# Varying a nanobody against a plasmid stabilization protein

Target, a bacterial plasmid stabilization system protein: MVRIEIAPEVVEDFERILDHLATYQVEHPERRIDEIIAALDVLESNPLIGRPAANGKRELVIGRRAQGYLALYRYVAEIDTVIVLAVRSQREAGYLLPDVRYVAK

Starting nanobody (VHH): EVQLLESGGGLVQPGGSLRLSCAASGFMFGLWAMSWVRQAPGKGPEWVSGISSINSTTYYADSVQGRFTISRDNSKNTLYLQMNSLRAEDTAVYYCARIPQNSGGRGLGSLDFDSRGQGTLVTVSS

Backbone model:
């Protein structure tokens, strides 16, 4: 059974998404967060379902395009583990990865 | 503030069943691995069961495997422990605990937690 972990920085990604939903007065923004989390469950049985991305990573498309989200992840077959590296809405310019988060722009 | 509130404890006969609940608030519950730990009178704490954050993978101490079932409902921010085939040695205060994000996933099998509730007493007695 594939184990799914999140990088600690992903908590910040979800906090950013929640804050955006609250700012635009989306009803029950925490339910949207729960829906994103539930969608990641598909990776348990389908770790390679995401489309290929750079450097051995994969990208899972979650939800509808206009209000959808993306999860960047890596499947580490040696320990049968999916590591979620970043989550963003499709309206964002890109992922906030650990390397990017430590570089001032 | 992280808050964890256990409920559902009580007095039950050997062989009986009990369901514990833990209401969580003050954090994004679905992102955190969670555990149940217990402390019997006069003994040190013992890890009972854990559940991962995303895919809800479940883990159990050998002493409860096959009798207890951990589950979570992220829409209700609630952790559960269904306890069946209870024995006198299951008598303890049961605590809901949150596992730190930096524990490397291996905290699901240890007493490494960053928050816990006040506990709920389970007494199994003839």
């Amino acid at each position: 059974m594939v184990r799914i972990e999140i990088a600690p920085e992903v908590v910040e990604d979800f906090e950013r998404i929640l804050d955006h939903l609250a700012t635009y007065q989306v009803e029950h923004p925490e339910r949207r967060i729960d829906e994103i989390i539930a969608a990641l469950d598909v990776l348990e049985s389908n770790p390679l379902i995401g489309r290929p991305a750079a450097n051995g990573k994969r990208e899972l498309v979650i939800g509808r395009r206009a209000q959808g989200y993306l999860a960047l992840y890596r499947y580490v077959a040696e320990i049968d583990t999916v590591i979620v590296l970043a989550v963003r809405s499709q309206r964002e310019a890109g992922y906030l990865l650990p390397d990017v988060r430590y570089v001032a722009k | 503030e992280v808050q964890l509130l256990e409920s559902g404890g009580g007095l039950v006969q050997p062989g009986g069943s009990l369901r514990l609940s833990c209401a969580a608030s003050g954090f994004m519950f679905g992102l955190w691995a969670m555990s149940w730990v217990r402390q019997a009178p006069g003994k040190g704490p013992e890890w009972v069961s854990g559940i991962s954050s995303i895919n809800s993978t479940t883990y159990y101490a050998d002493s409860v495997q096959g009798r207890f079932t951990i589950s979570r409902d992220n829409s209700k921010n609630t952790l559960y422990l269904q306890m069946n085939s209870l024995r006198a040695e299951d008598t303890a205060v049961y605590y809901c605990a949150r596992i730190p994000q930096n524990s490397g996933g291996r905290g699901l099998g240890s007493l490494d937690f960053d928050s816990r509730g006040q506990g709920t007493l389970v007494t199994v007695s003839s």

The target site spans a strand (Arg3 to Ile6) and helices bearing Val11, Phe14, Ile37 and Leu40, with acidic Glu15, Asp41 and Glu44 alongside. Numbering is sequential along each chain, without an antibody scheme. All structures and binding outcomes here are computed predictions, not laboratory measurements.

## Step 1: Arginine in place of Met28

How is this CDR1 variant expected to compare with the starting nanobody?

Prediction: Binding is likely impaired.

Met28 rests against target Phe14, Glu15 and Leu18, whereas the arginine variant has no reliable pose. A charge probably suits this largely nonpolar patch poorly.

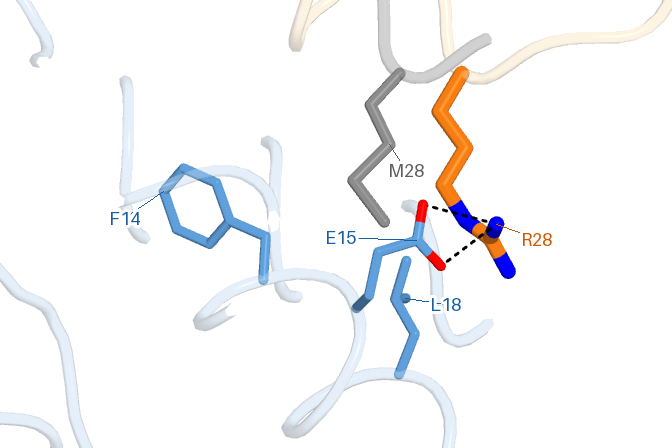
Arginine (orange) in place of Met28 (gray), with target Phe14, Glu15 and Leu18 (blue). The close-ups each come from a single predicted structure, whose polar contacts are dashed; some don't hold up in repeat predictions, and the text doesn't count them.

## Step 2: Phenylalanine in place of Gln101

Does this CDR3 substitution strengthen or weaken binding?

Prediction: It is expected to weaken it.

Gln101 lies against target Ile6 and Val11. Phenylalanine leaves the nanobody's placement uncertain, perhaps because a rigid ring adapts less readily than glutamine.

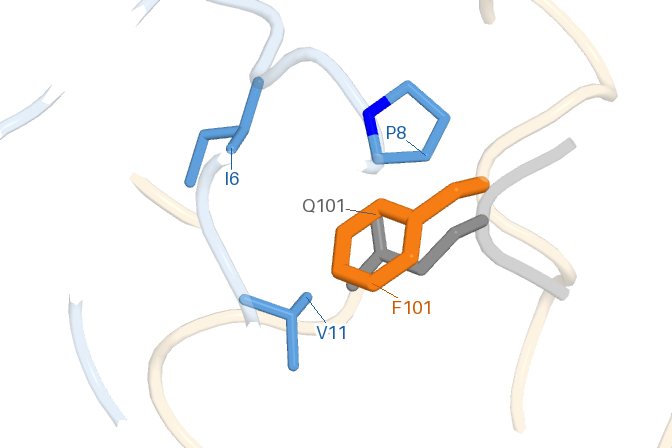
Phenylalanine in place of Gln101, with target Ile6, Pro8 and Val11.

## Step 3: Leucine in place of Ile54

Does this CDR2 variant bind more tightly than the running best?

Prediction: No, about as tightly, so Ile54 stays.

Isoleucine meets target Ile4, Ile6 and Leu40. Leucine keeps only Ile4, and binder Asn55 stops packing against target Glu44. Retaining a nonpolar side chain of the same size may cushion these losses.

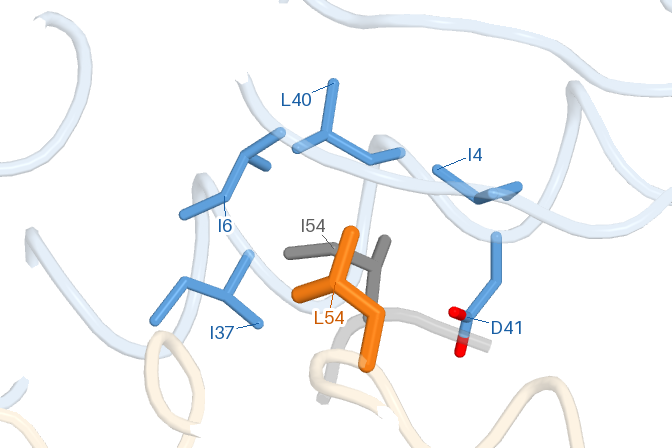
Leucine in place of Ile54, with target Ile4, Ile6 and Leu40.

## Step 4: Glutamine in place of Arg106

What is the likely effect of this CDR3 substitution?

Prediction: Likely a gain in binding, and Gln106 is carried forward.

Neither residue touches the target consistently in this comparison, so contacts do not explain the gain.

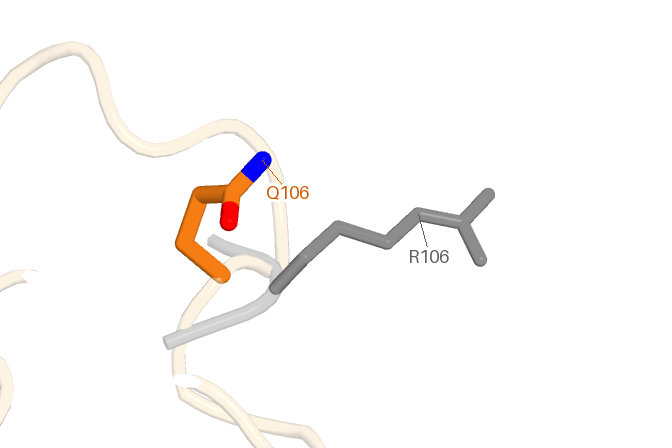
Glutamine in place of Arg106, with no target residue close enough to show.

## Step 5: Arginine in place of Asn55

In which direction does this CDR2 substitution push binding?

Prediction: Sharply downward.

Asn55 hydrogen-bonds to the backbone of target Val2 and sits against target Ile4 and Glu44. Arginine yields no dependable pose. Its long, charged side chain may fit badly despite the nearby acid.

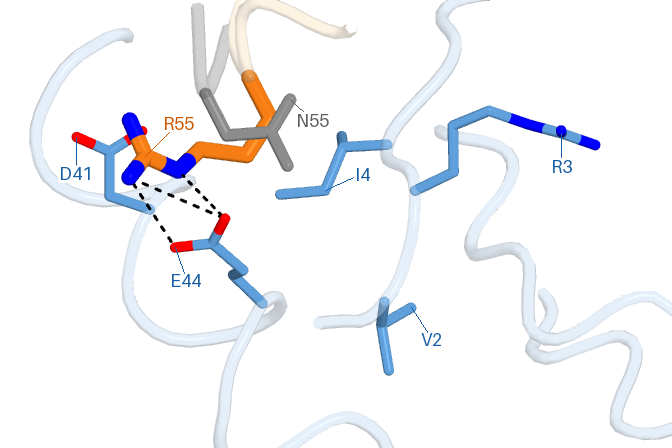
Arginine in place of Asn55, with target Val2, Ile4 and Glu44.

## Step 6: Leucine in place of Gly30

Is this CDR1 substitution cause for hope or concern?

Prediction: Concern, as binding is expected to worsen.

Gly30 only grazes target Ile37, and with leucine the complex becomes uncertain. There may be little room for a side chain, or the loop may need glycine's flexibility.

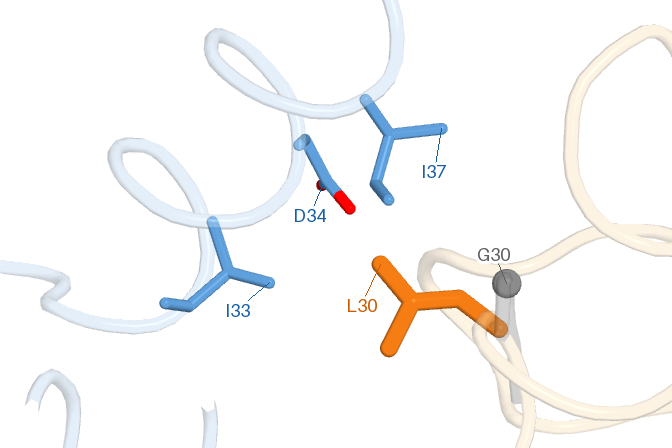
Leucine in place of Gly30, with target Ile33, Asp34 and Ile37.

## Step 7: Isoleucine in place of Met28

How is this variant expected to compare with the running best?

Prediction: Binding is likely improved, and Ile28 is kept alongside Gln106.

Met28 here contacts target Phe14 and Glu15. Isoleucine also reaches target Leu18, although binder Gln101 loses contact with target Pro8. A branched, less flexible hydrophobic side chain may settle better against this helix.

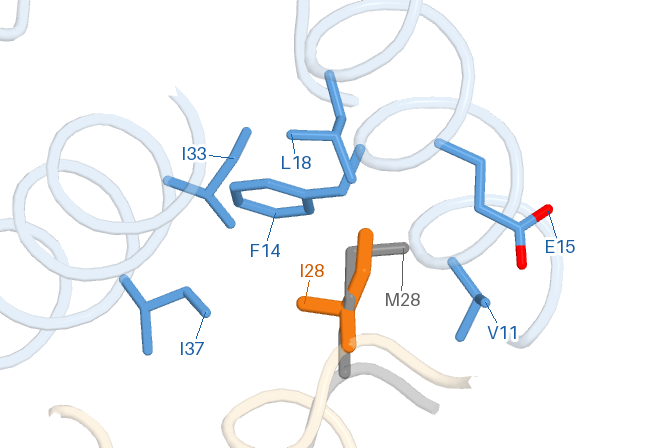
Isoleucine in place of Met28, with target Phe14, Glu15 and Leu18.

## Step 8: Tyrosine in place of Asn55

Does this substitution strengthen or weaken binding?

Prediction: It is expected to weaken it greatly.

In the running best, Asn55 touches target Ile4 and Glu44, hydrogen-bonds to that glutamate, and makes a backbone hydrogen bond to target Asp41. The tyrosine variant cannot be placed reliably, possibly because its hydroxyl-tipped ring is hard to accommodate.

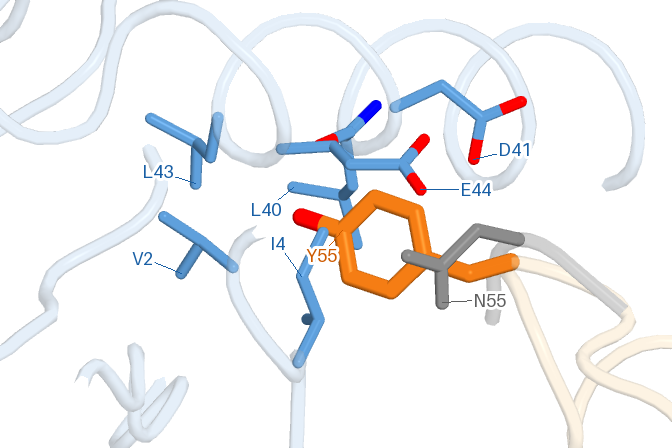
Tyrosine in place of Asn55, laid onto the earlier pose, with target Ile4, Asp41 and Glu44.

## Step 9: Arginine in place of Leu31

Does this CDR1 variant bind more tightly than the running best?

Prediction: No, far less tightly.

Leu31 nestles among target Val11, Phe14 and Ile37. No convincing pose emerges with arginine, probably because these hydrophobic residues cannot compensate for burying a charge.

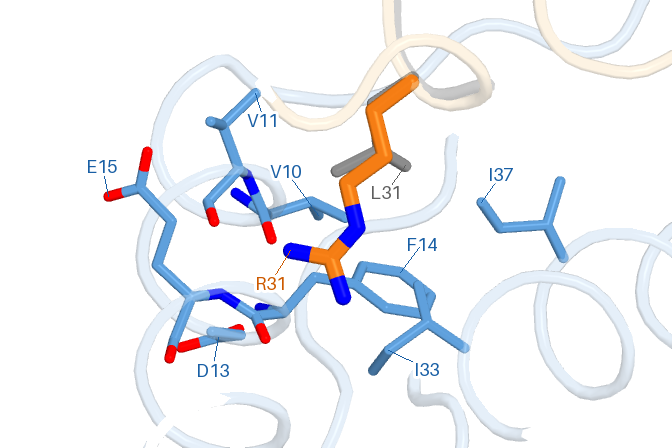
Arginine in place of Leu31, laid onto the earlier pose, with target Val11, Phe14 and Ile37.

## Step 10: Aspartate in place of Gln106

What is the likely effect of this substitution?

Prediction: Likely no real change, so Gln106 stays.

As modelled here, Gln106 touches target Arg3 and Glu5 and hydrogen-bonds to the backbone of target Ile4. Aspartate makes no lasting contact. Meanwhile, binder Trp32 and Gln101 pick up target Val11 and Pro8, respectively, and binder Asn55 hydrogen-bonds to the backbone of target Val2. The similar outcome suggests that step 4 owes more to removing arginine than to adding glutamine.

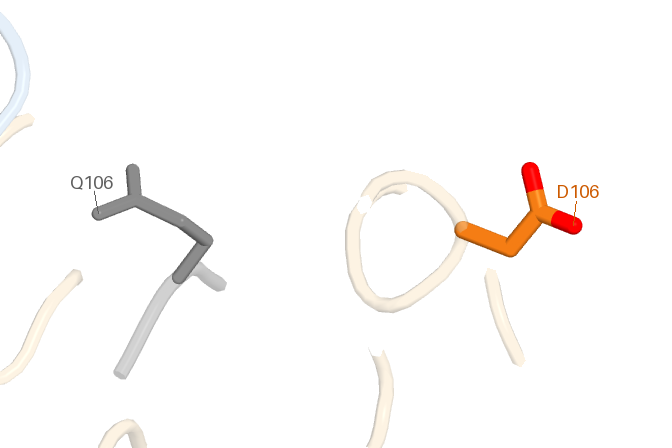
Aspartate in place of Gln106, with the old binder laid onto the new pose and no target residue close enough to show.

## Step 11: Threonine in place of Ile54

In which direction does this substitution push binding?

Prediction: Steeply downward.

Ile54 presses against target Ile4, Ile6 and Leu40, while threonine merely brushes target Ile4, Ile6, Ile37 and Asp41. Binder Asn55 loses target Ile4 and binder Gln106 loses target Glu5, though binder Trp32 and Gln101 gain target Val11 and Pro8. Threonine seems too small and polar for this patch.

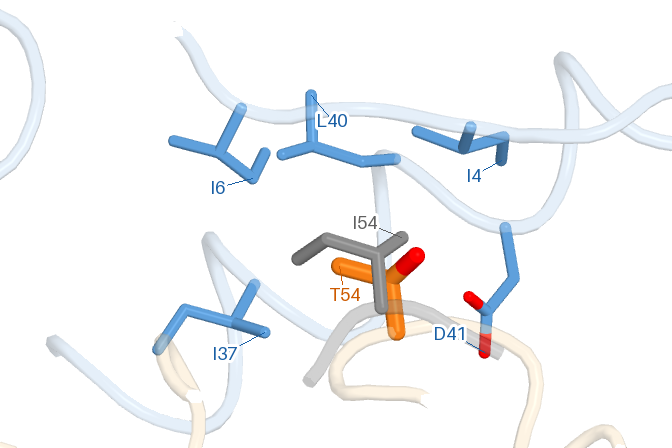
Threonine in place of Ile54, with target Ile4, Ile6 and Leu40.

## Step 12: Tryptophan in place of Leu31

Is this substitution cause for hope or concern?

Prediction: Concern, as binding is expected to worsen greatly.

Leucine's fit against target Val11, Phe14 and Ile37 gives way to an uncertain pose. Tryptophan is hydrophobic too, but probably too bulky.

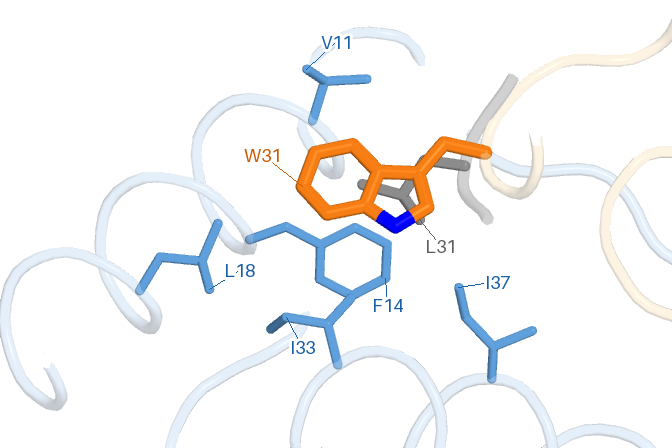
Tryptophan in place of Leu31, with target Val11, Phe14 and Ile37.

## Step 13: Leucine in place of Ile54

With binder Ile28 and Gln106 now present, how does this variant compare with the running best?

Prediction: Binding is likely impaired.

Leucine keeps target Ile4 and Leu40 but loses Ile6, and binder Asn55 loses target Ile4. The same substitution is neutral in step 3, so the value of isoleucine's shape may depend on the rest of the binder.

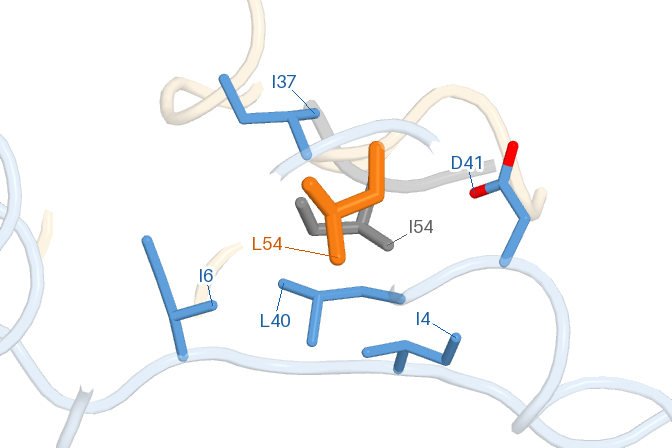
Leucine in place of Ile54, with target Ile4, Ile6 and Leu40.

## Step 14: Tyrosine in place of Ile54

Does this substitution strengthen or weaken binding?

Prediction: It is expected to weaken it severely.

Tyrosine gives no trustworthy pose. The space isoleucine fills beside target Ile4, Ile6 and Leu40 may be too tight for a ring with a polar tip.

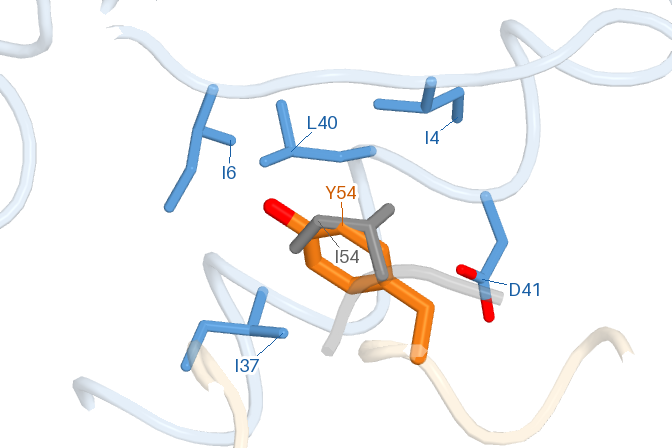
Tyrosine in place of Ile54, with target Ile4, Ile6 and Leu40.

## Step 15: Tyrosine in place of Gln101

Does this variant bind more tightly than the running best?

Prediction: No, less tightly.

Gln101 here touches target Val11, and tyrosine adds target Ile6 and Pro8. Binder Asn55 gains a hydrogen bond to the backbone of target Val2. However, binder Gln106 loses its packing against target Arg3 and its hydrogen bond to the backbone of target Ile4. As with phenylalanine, a ring may disturb how CDR3 sits.

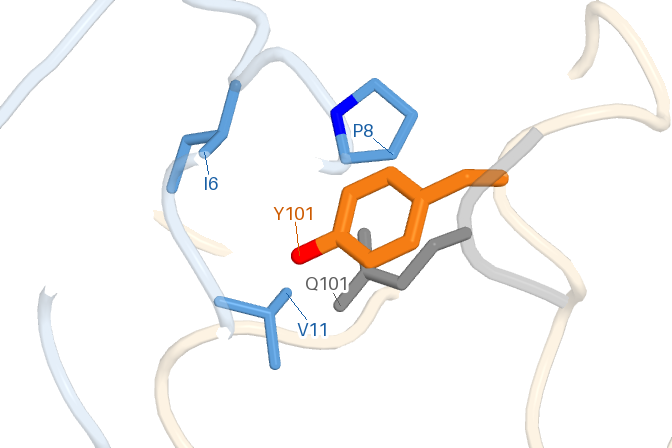
Tyrosine in place of Gln101, with target Ile6, Pro8 and Val11.

## Step 16: Phenylalanine in place of Asn55

What is the likely effect of this substitution?

Prediction: Likely a gain in binding, and Phe55 joins the running best.

Asparagine's hydrogen bonds give way to broad packing against target Val2, Arg3, Ile4, Asp41, Leu43 and Glu44. Binder Thr57 gains target Met1, while binder Ile54 loses target Ile6. Burying the nonpolar ring plausibly outweighs the lost bonds. Tyrosine differs only by a hydroxyl, which points to that group as the problem in step 8.

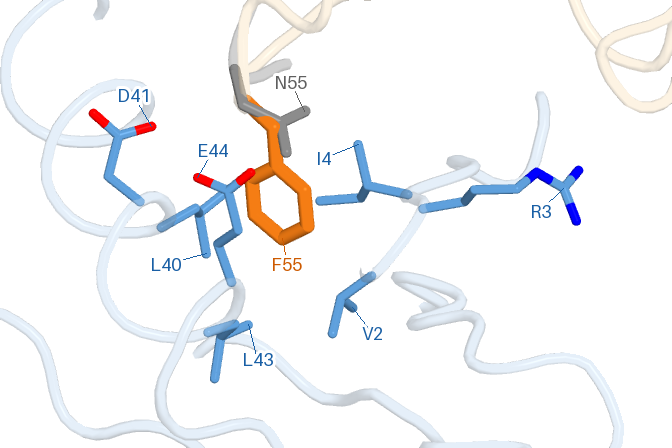
Phenylalanine in place of Asn55, with target Val2, Ile4, Leu43 and Glu44.

## Step 17: Arginine in place of Phe55

In which direction does this substitution push binding?

Prediction: Downward, so Phe55 stays.

Of the ring's partners, arginine retains only target Glu44. Binder Thr57 loses target Met1, although binder Ile54 and Gln101 regain target Ile6 and Pro8. A flexible, charged chain apparently cannot replace the ring's packing.

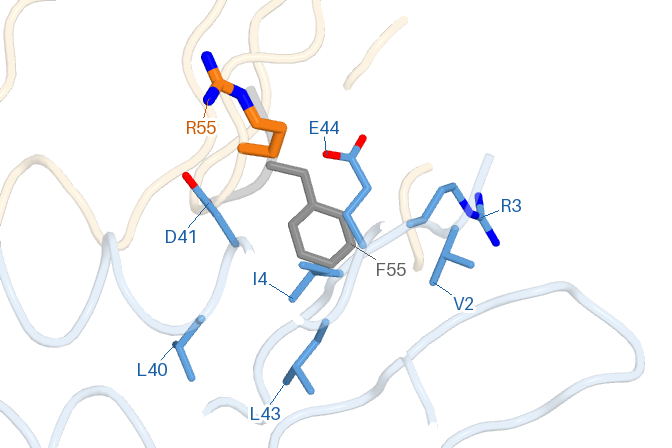
Arginine in place of Phe55, with target Val2, Ile4, Leu43 and Glu44.

## The overall best

The top-ranked nanobody carries Ile28, Phe55 and Gln106. Its predicted binding is far better than the starting design's, with moderate confidence in the modelled interface.

Final sequence: EVQLLESGGGLVQPGGSLRLSCAASGFIFGLWAMSWVRQAPGKGPEWVSGISSIFSTTYYADSVQGRFTISRDNSKNTLYLQMNSLRAEDTAVYYCARIPQNSGGQGLGSLDFDSRGQGTLVTVSS

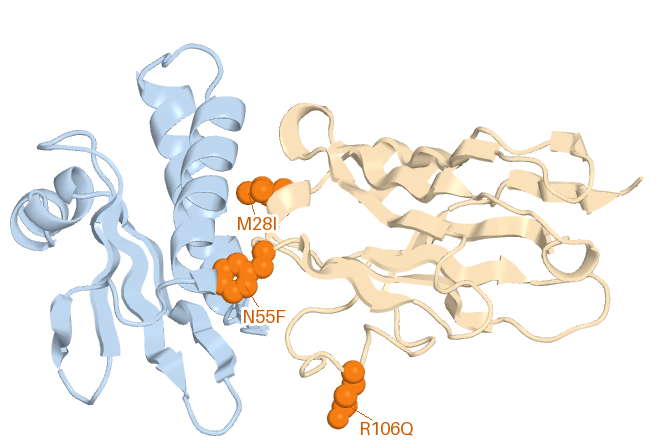
The final complex, with the target pale blue, the binder pale orange and the side chains that differ from the start as orange spheres.

## What this target wants from a binder

The predictions favor well-fitted hydrophobic side chains in CDR1 and CDR2. Binder Ile28 covers target Phe14 and Glu15, and binder Leu31 fits among target Val11, Phe14 and Ile37. Binder Ile54 meets target Ile4 and Leu40, while binder Phe55 spans the target's N-terminal stretch and the helix bearing Leu43 and Glu44.

They also favor glycine over leucine at binder position 30, glutamine over aromatic rings at 101, and glutamine or aspartate over arginine at 106. They argue against arginine at 28, 31 or 55, bulky rings at 31 or 54, threonine at 54, and tyrosine at 55.